User: The target is an exonuclease domain-containing protein from Gammaproteobacteria: MTCVLIREVDGSDYMVPIILDIEASGFGKGSYPIELGIALADRTVKNYLIRPLEAWLHWDKQAEGVHGITRELLDREGREIKEICLEMNELLEGMMVYSDGWGFDSSWLSLLFYCAGMKMTFRLETLTRILSEPQMHIWDRTRQAVLQEWGVELHRAPIDARVLQETYIRTLEAVS
The starting design is a 64-residue minibinder: DDDDEEAFKFLDEAKKEGISFILLYYVLKKNGFDFEEYLSLPSVTMYSTARLLKKGYKLYKKEN
Where do they meet?

Reply: Binder helices 1 and 3 lie against the target's F27–G28 loop and nearby F104. Binder helix 2 reaches target residues from T128 to D140, and the following loop approaches target W102, T126 and R129. Every structure and binding effect here is computed rather than measured.

User: Trial 1 pairs L23->R with T49->Y. What happens?

Reply: Binder L23, in helix 2, rests against target D140, and T49, in helix 3, against target G103 and F104. Predicted affinity is far lower, and no reliable bound structure emerges. The larger side chains may crowd the interface, but neither can be singled out.

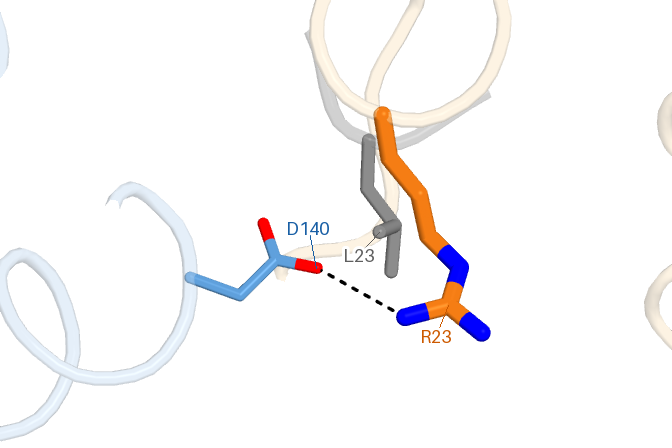
L23->R beside target D140, with the old side chain gray, the new one orange and target residues blue. In every panel, a dashed line is a polar contact in that particular model; the text follows the consensus of the predictions, so the two can differ.

User: What about T49->R alone in trial 2?

Reply: This replaces the same threonine over target G103 and F104, and it underperforms in silico. Arginine keeps those neighbors and adds target W102, but binder A50 loses target F104, and other contacts lapse too. A compact residue probably lets helix 3 sit closer.

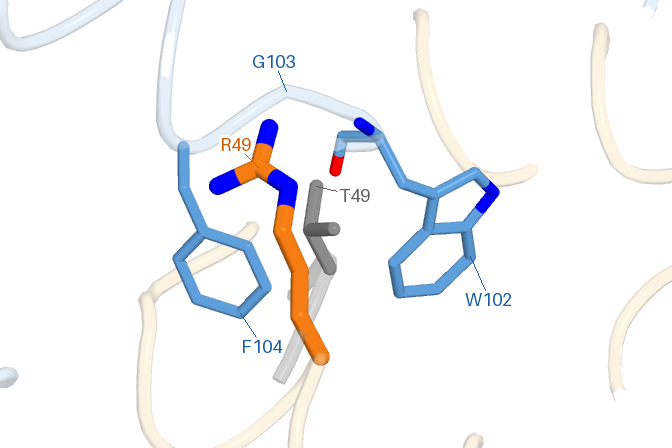
T49->R with target W102, G103 and F104.

User: Trial 3 combines L11->A and E36->D.

Reply: L11, in helix 1, touches target F27 and F104, while loop residue E36 forms a salt bridge with target R129. Predicted binding is essentially unchanged, so the parent, the best design so far, stays. Alanine retains only F27, and the shorter aspartate just grazes R129. Neither the leucine's bulk nor the bridge seems essential.

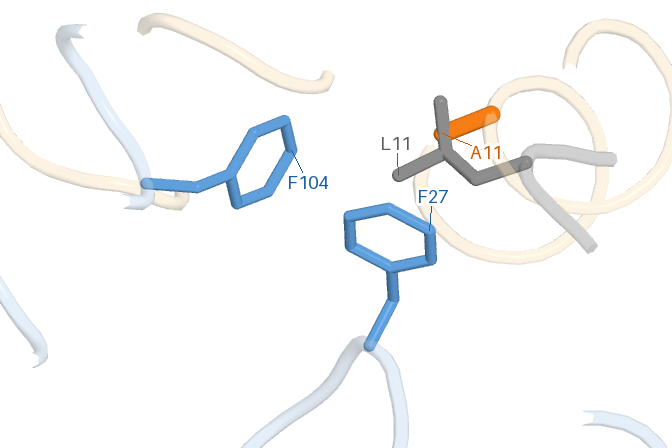
L11->A with target F27 and F104.

User: How does M46->L fare in trial 4?

Reply: M46, in helix 3, nestles among target G28, F104 and W108. The substitution brings a predicted loss. Leucine reaches only F104, and binder L53 slips off that ring. Methionine's long, flexible chain likely fits where a branched one cannot.

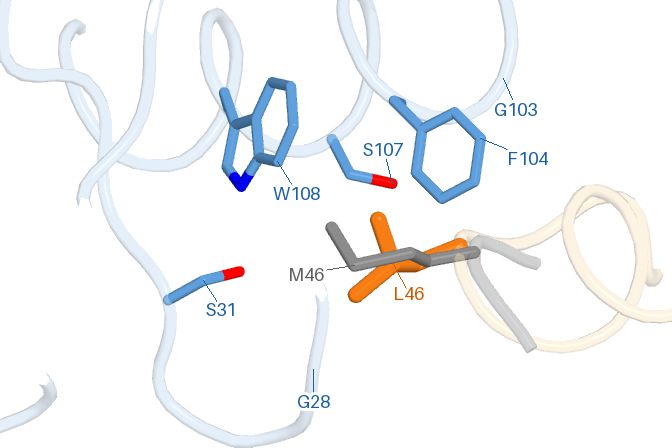
M46->L with target G28, F104, W108 and their neighbors.

User: And S20->Q with A50->I in trial 5?

Reply: Loop residue S20 hydrogen-bonds to target D140 through both backbone and side chain, and A50, in helix 3, touches target F104. The calculation strongly disfavors the pair and finds no convincing placement. Either site might lack room for a larger residue.

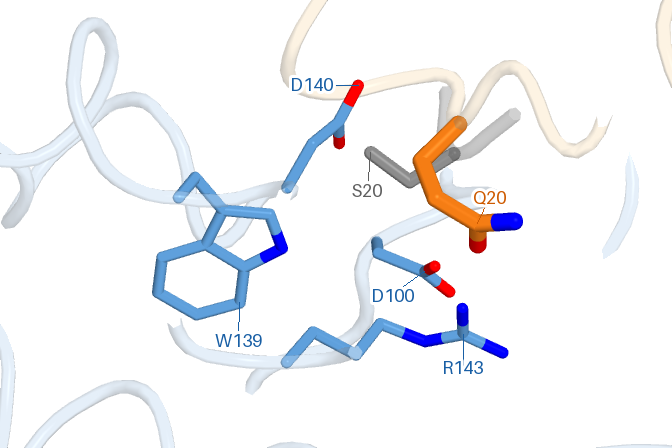
S20->Q with target D100, W139, D140 and R143.

User: Trial 6 makes F8->D together with M46->L.

Reply: F8, in helix 1, covers target F27, G28 and F104, and M46 contacts target G28, F104 and W108. Predicted binding is sharply reduced. Aspartate hydrogen-bonds to the backbone of F27 and G28, but gives up F104 and brings its negative charge near target D60. Leucine touches target F104 and S107. Since M46->L alone does less harm, F8->D probably adds to the loss.

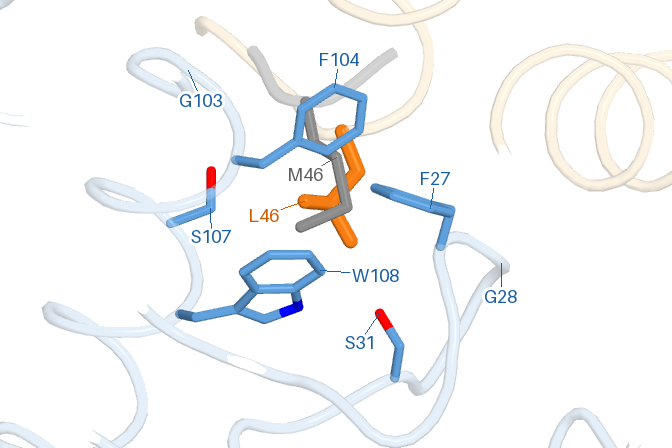
M46->L with target F27, G28, F104, S107 and W108.

User: What does L53->R do in trial 7?

Reply: L53, in helix 3, leans on target F104. The variant underperforms badly in silico, with no dependable model of the complex. A charged group likely suits this aromatic patch poorly.

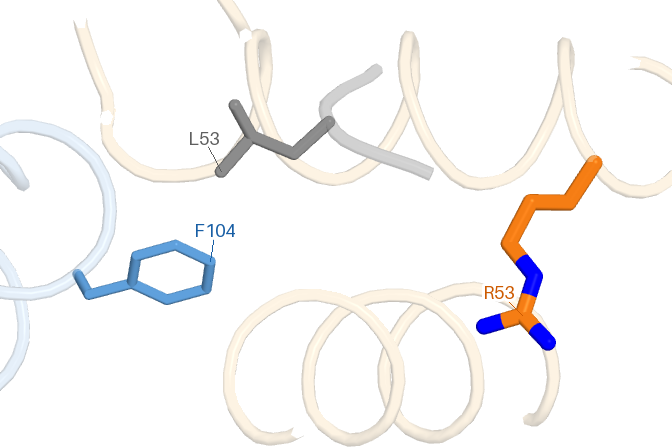
L53->R, overlaid on the parent's pose, beside target F104.

User: Trial 8 is F21->Y.

Reply: F21, in helix 2, lies against target G101 and F104. Predicted affinity is higher, and this becomes the parent. Tyrosine keeps both contacts and adds target D100, while binder V44 meets target W102. Binder D12 is no longer near the like-charged target D60, though binder K15 loses its salt bridge to target E23. A subtle reseating may help, but the contacts do not settle the cause.

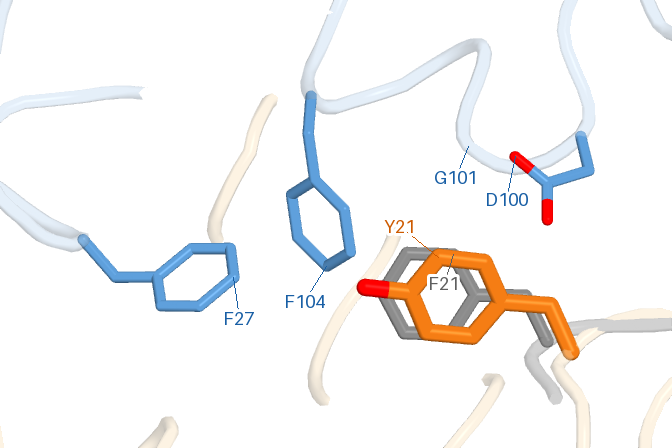
F21->Y with target F27, D100, G101 and F104.

User: What comes of I19->T and F35->K in trial 9?

Reply: Both sit in loops. I19 only brushes target D140 and R143, and F35 has no consistent contact in this parent. The calculation rates the variant about level, so it is not kept. Threonine stays marginal and lysine reaches target T128, suggesting that these peripheral sites accept polar residues.

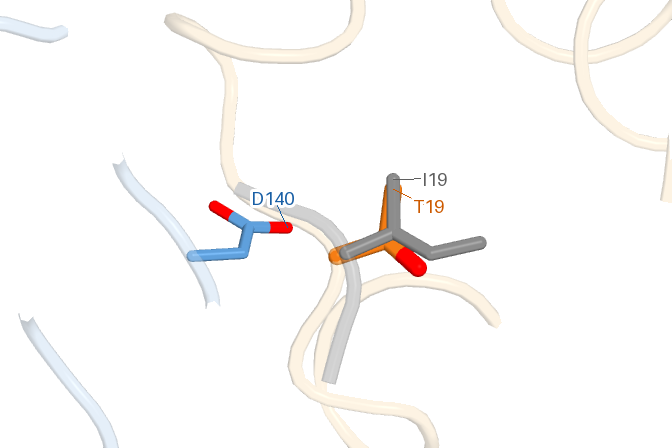
I19->T near target D140.

User: Trial 10 brings F8->W and I22->L.

Reply: F8 now contacts target F27 and G28, and I22, in helix 2, sits among target D100, L131, M136 and W139. Predicted binding is reduced. Both replacements keep those partners, but backbone hydrogen bonds disappear between binder S20 and target D140, and between binder Y47 and target K29. Either change of shape could be nudging the binder out of position.

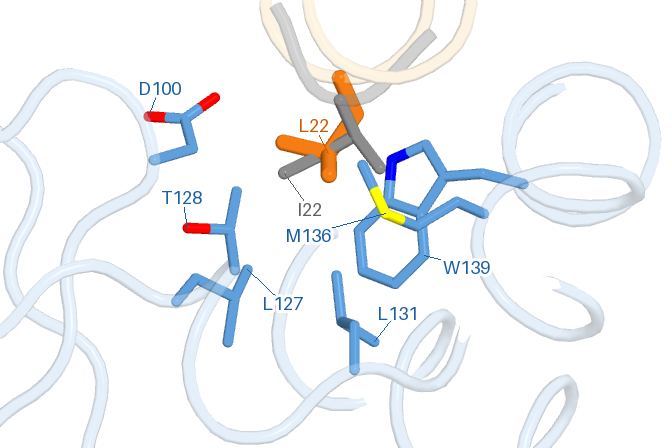
I22->L with target D100, L131, M136, W139 and their neighbors.

User: And T45->N in trial 11?

Reply: Loop residue T45 scarcely reaches target G103. Predicted affinity holds about steady, and the parent stays. Asparagine is equally remote, which probably explains the indifference, although a salt bridge appears between binder K29 and target E133.

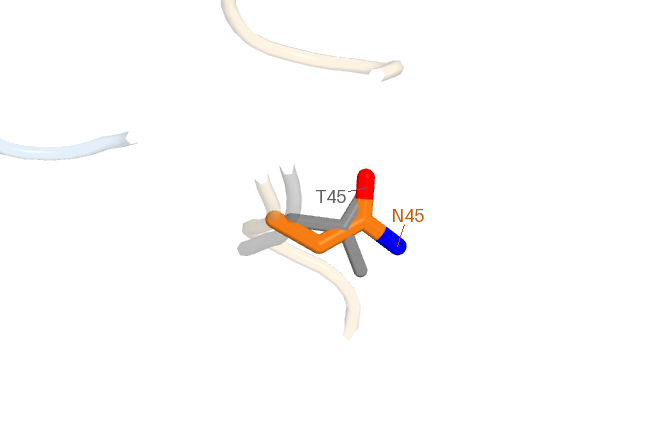
T45->N, with no target residue near enough to draw.

User: Trial 12 joins E36->L and L39->Q.

Reply: In the loop after helix 2, E36 pairs with target R129, and L39 touches target W102 and T126. The variant outperforms the parent in silico and replaces it. L36 only skims target T128 and R129, while Q39 keeps T126 and hydrogen-bonds to T128. Binder S40 gains contact with W102 and a hydrogen bond to target E125. These polar links plausibly outweigh the lost bridge, though neither substitution is tested alone.

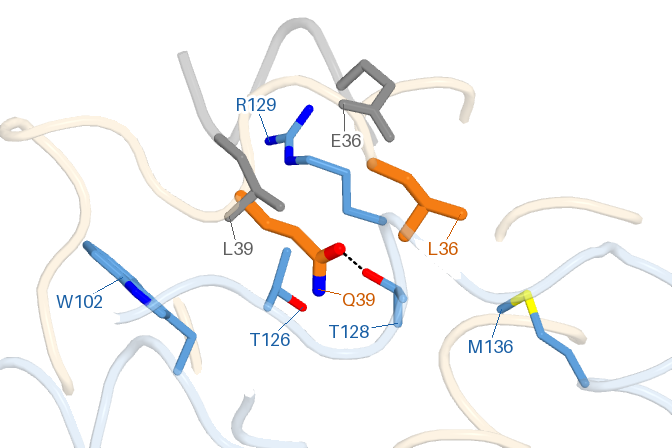
L39->Q and E36->L with target W102, T126, T128, R129 and M136.

User: What about D4->L in trial 13?

Reply: D4, in helix 1, touches target G28 and hydrogen-bonds to the backbone of target K29. There is a large predicted loss, and the binder's placement becomes uncertain. Leucine's side chain cannot make that bond, which may anchor this end of the helix.

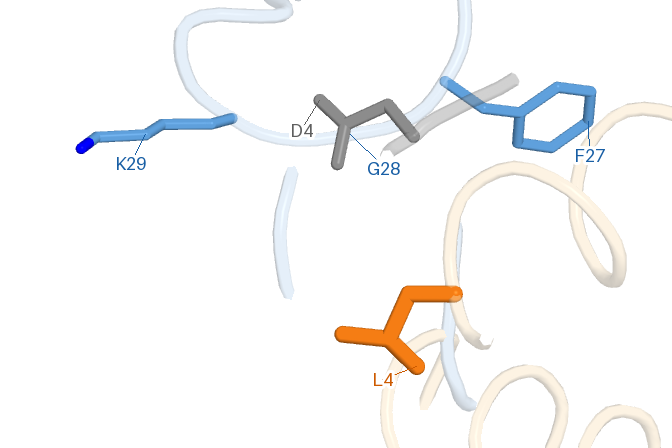
D4->L, overlaid on the parent's pose, with target F27, G28 and K29.

User: Trial 14 has E37->Q and M46->E.

Reply: Loop residue E37 makes only glancing contact with target R129, while M46 lies among target G28, F104, S107 and W108. Predicted affinity falls steeply, with no trustworthy bound structure. Burying a carboxylate beside aromatic rings is a likely cause, but E37->Q may contribute.

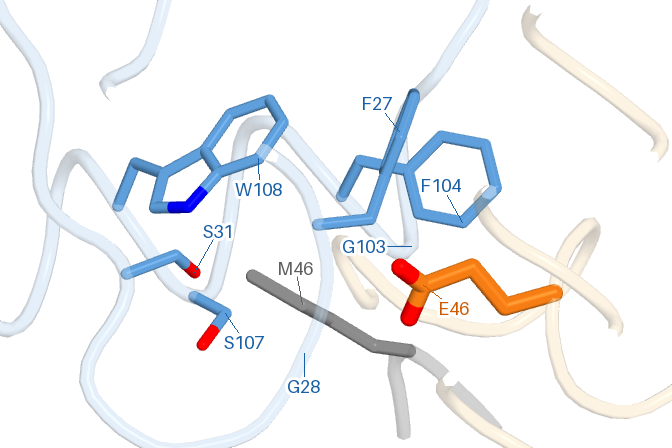
M46->E, overlaid on the parent's pose, with target G28, F104, S107, W108 and their neighbors.

User: How does Y21->M do in trial 15?

Reply: Y21 contacts target D100, G101 and F104. Predicted binding is about the same, and tyrosine is retained. Methionine touches only F104, so neither the hydroxyl nor the D100 contact appears necessary in this parent.

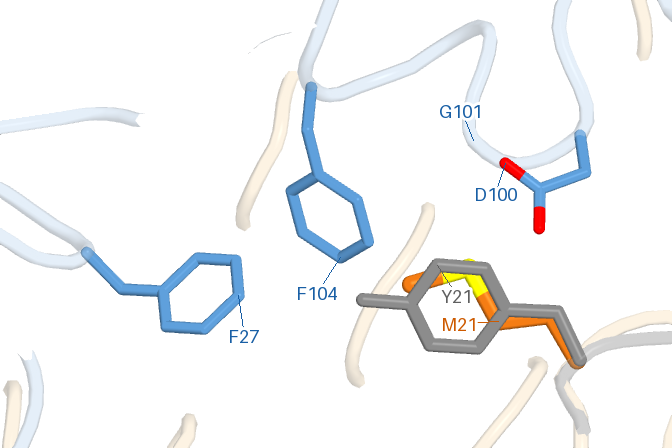
Y21->M with target F27, D100, G101 and F104.

User: Trial 16 combines Y21->F and E37->Y.

Reply: Y21 again starts on target D100, G101 and F104, and E37 at the fringe of target R129. The pair is heavily disfavored by the calculation. Phenylalanine contacts target D100 and W102 but leaves F104, Y37 finds no stable partner, and binder S40 loses target W102 and E125. Trial 8 already favors tyrosine over phenylalanine, but a disturbed loop around position 37 could deepen the loss.

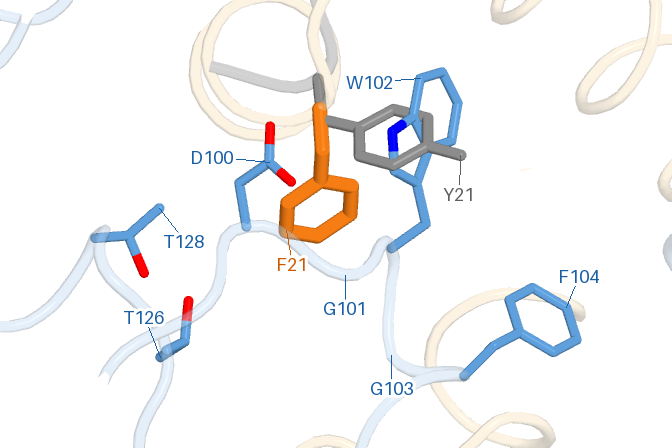
Y21->F with target D100, G101, W102, F104 and their neighbors.

User: Which design is best overall?

Reply: The trial 12 design, carrying F21->Y, E36->L and L39->Q, far outperforms the start in silico and has a confidently modelled interface: DDDDEEAFKFLDEAKKEGISYILLYYVLKKNGFDFLEYQSLPSVTMYSTARLLKKGYKLYKKEN

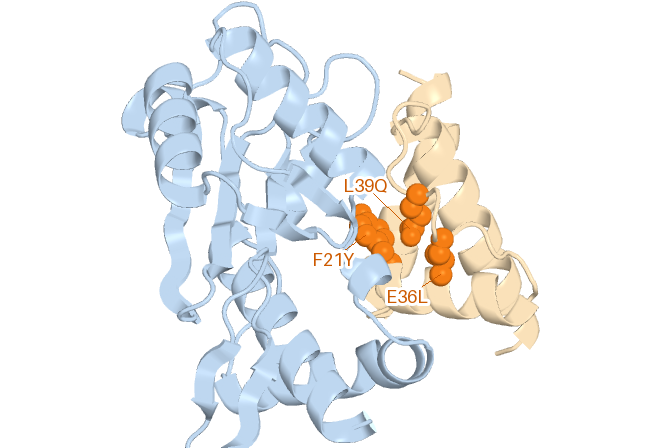
The final complex, with the target pale blue, the binder pale orange and side chains that differ from the start as orange spheres.

User: So what does this target want from a binder?

Reply: The predictions favor nonpolar cover around target F27, G28, F104 and W108, supplied by binder F8, M46 and L53, with compact T49 alongside. Binder position 21 also meets that F104 and takes tyrosine or methionine. Binder I22 fills the patch by target L131, M136 and W139, though its role is never isolated.

Around these patches, the predictions favor hydrogen bonds: binder D4 to the target K29 backbone, S20 to target D140, Q39 to target T128, and S40 to target E125 and R129. The salt bridge from binder position 36 looks dispensable, and positions 11, 19, 35 and 45 tolerate the substitutions tried.

The calculations argue against leucine at binder positions 4 and 46, arginine at 49 and 53, and probably acids at 8 and 46. Replacing binder S20, L23, E37 or A50 calls for caution, since each changes only in pairs with large predicted losses.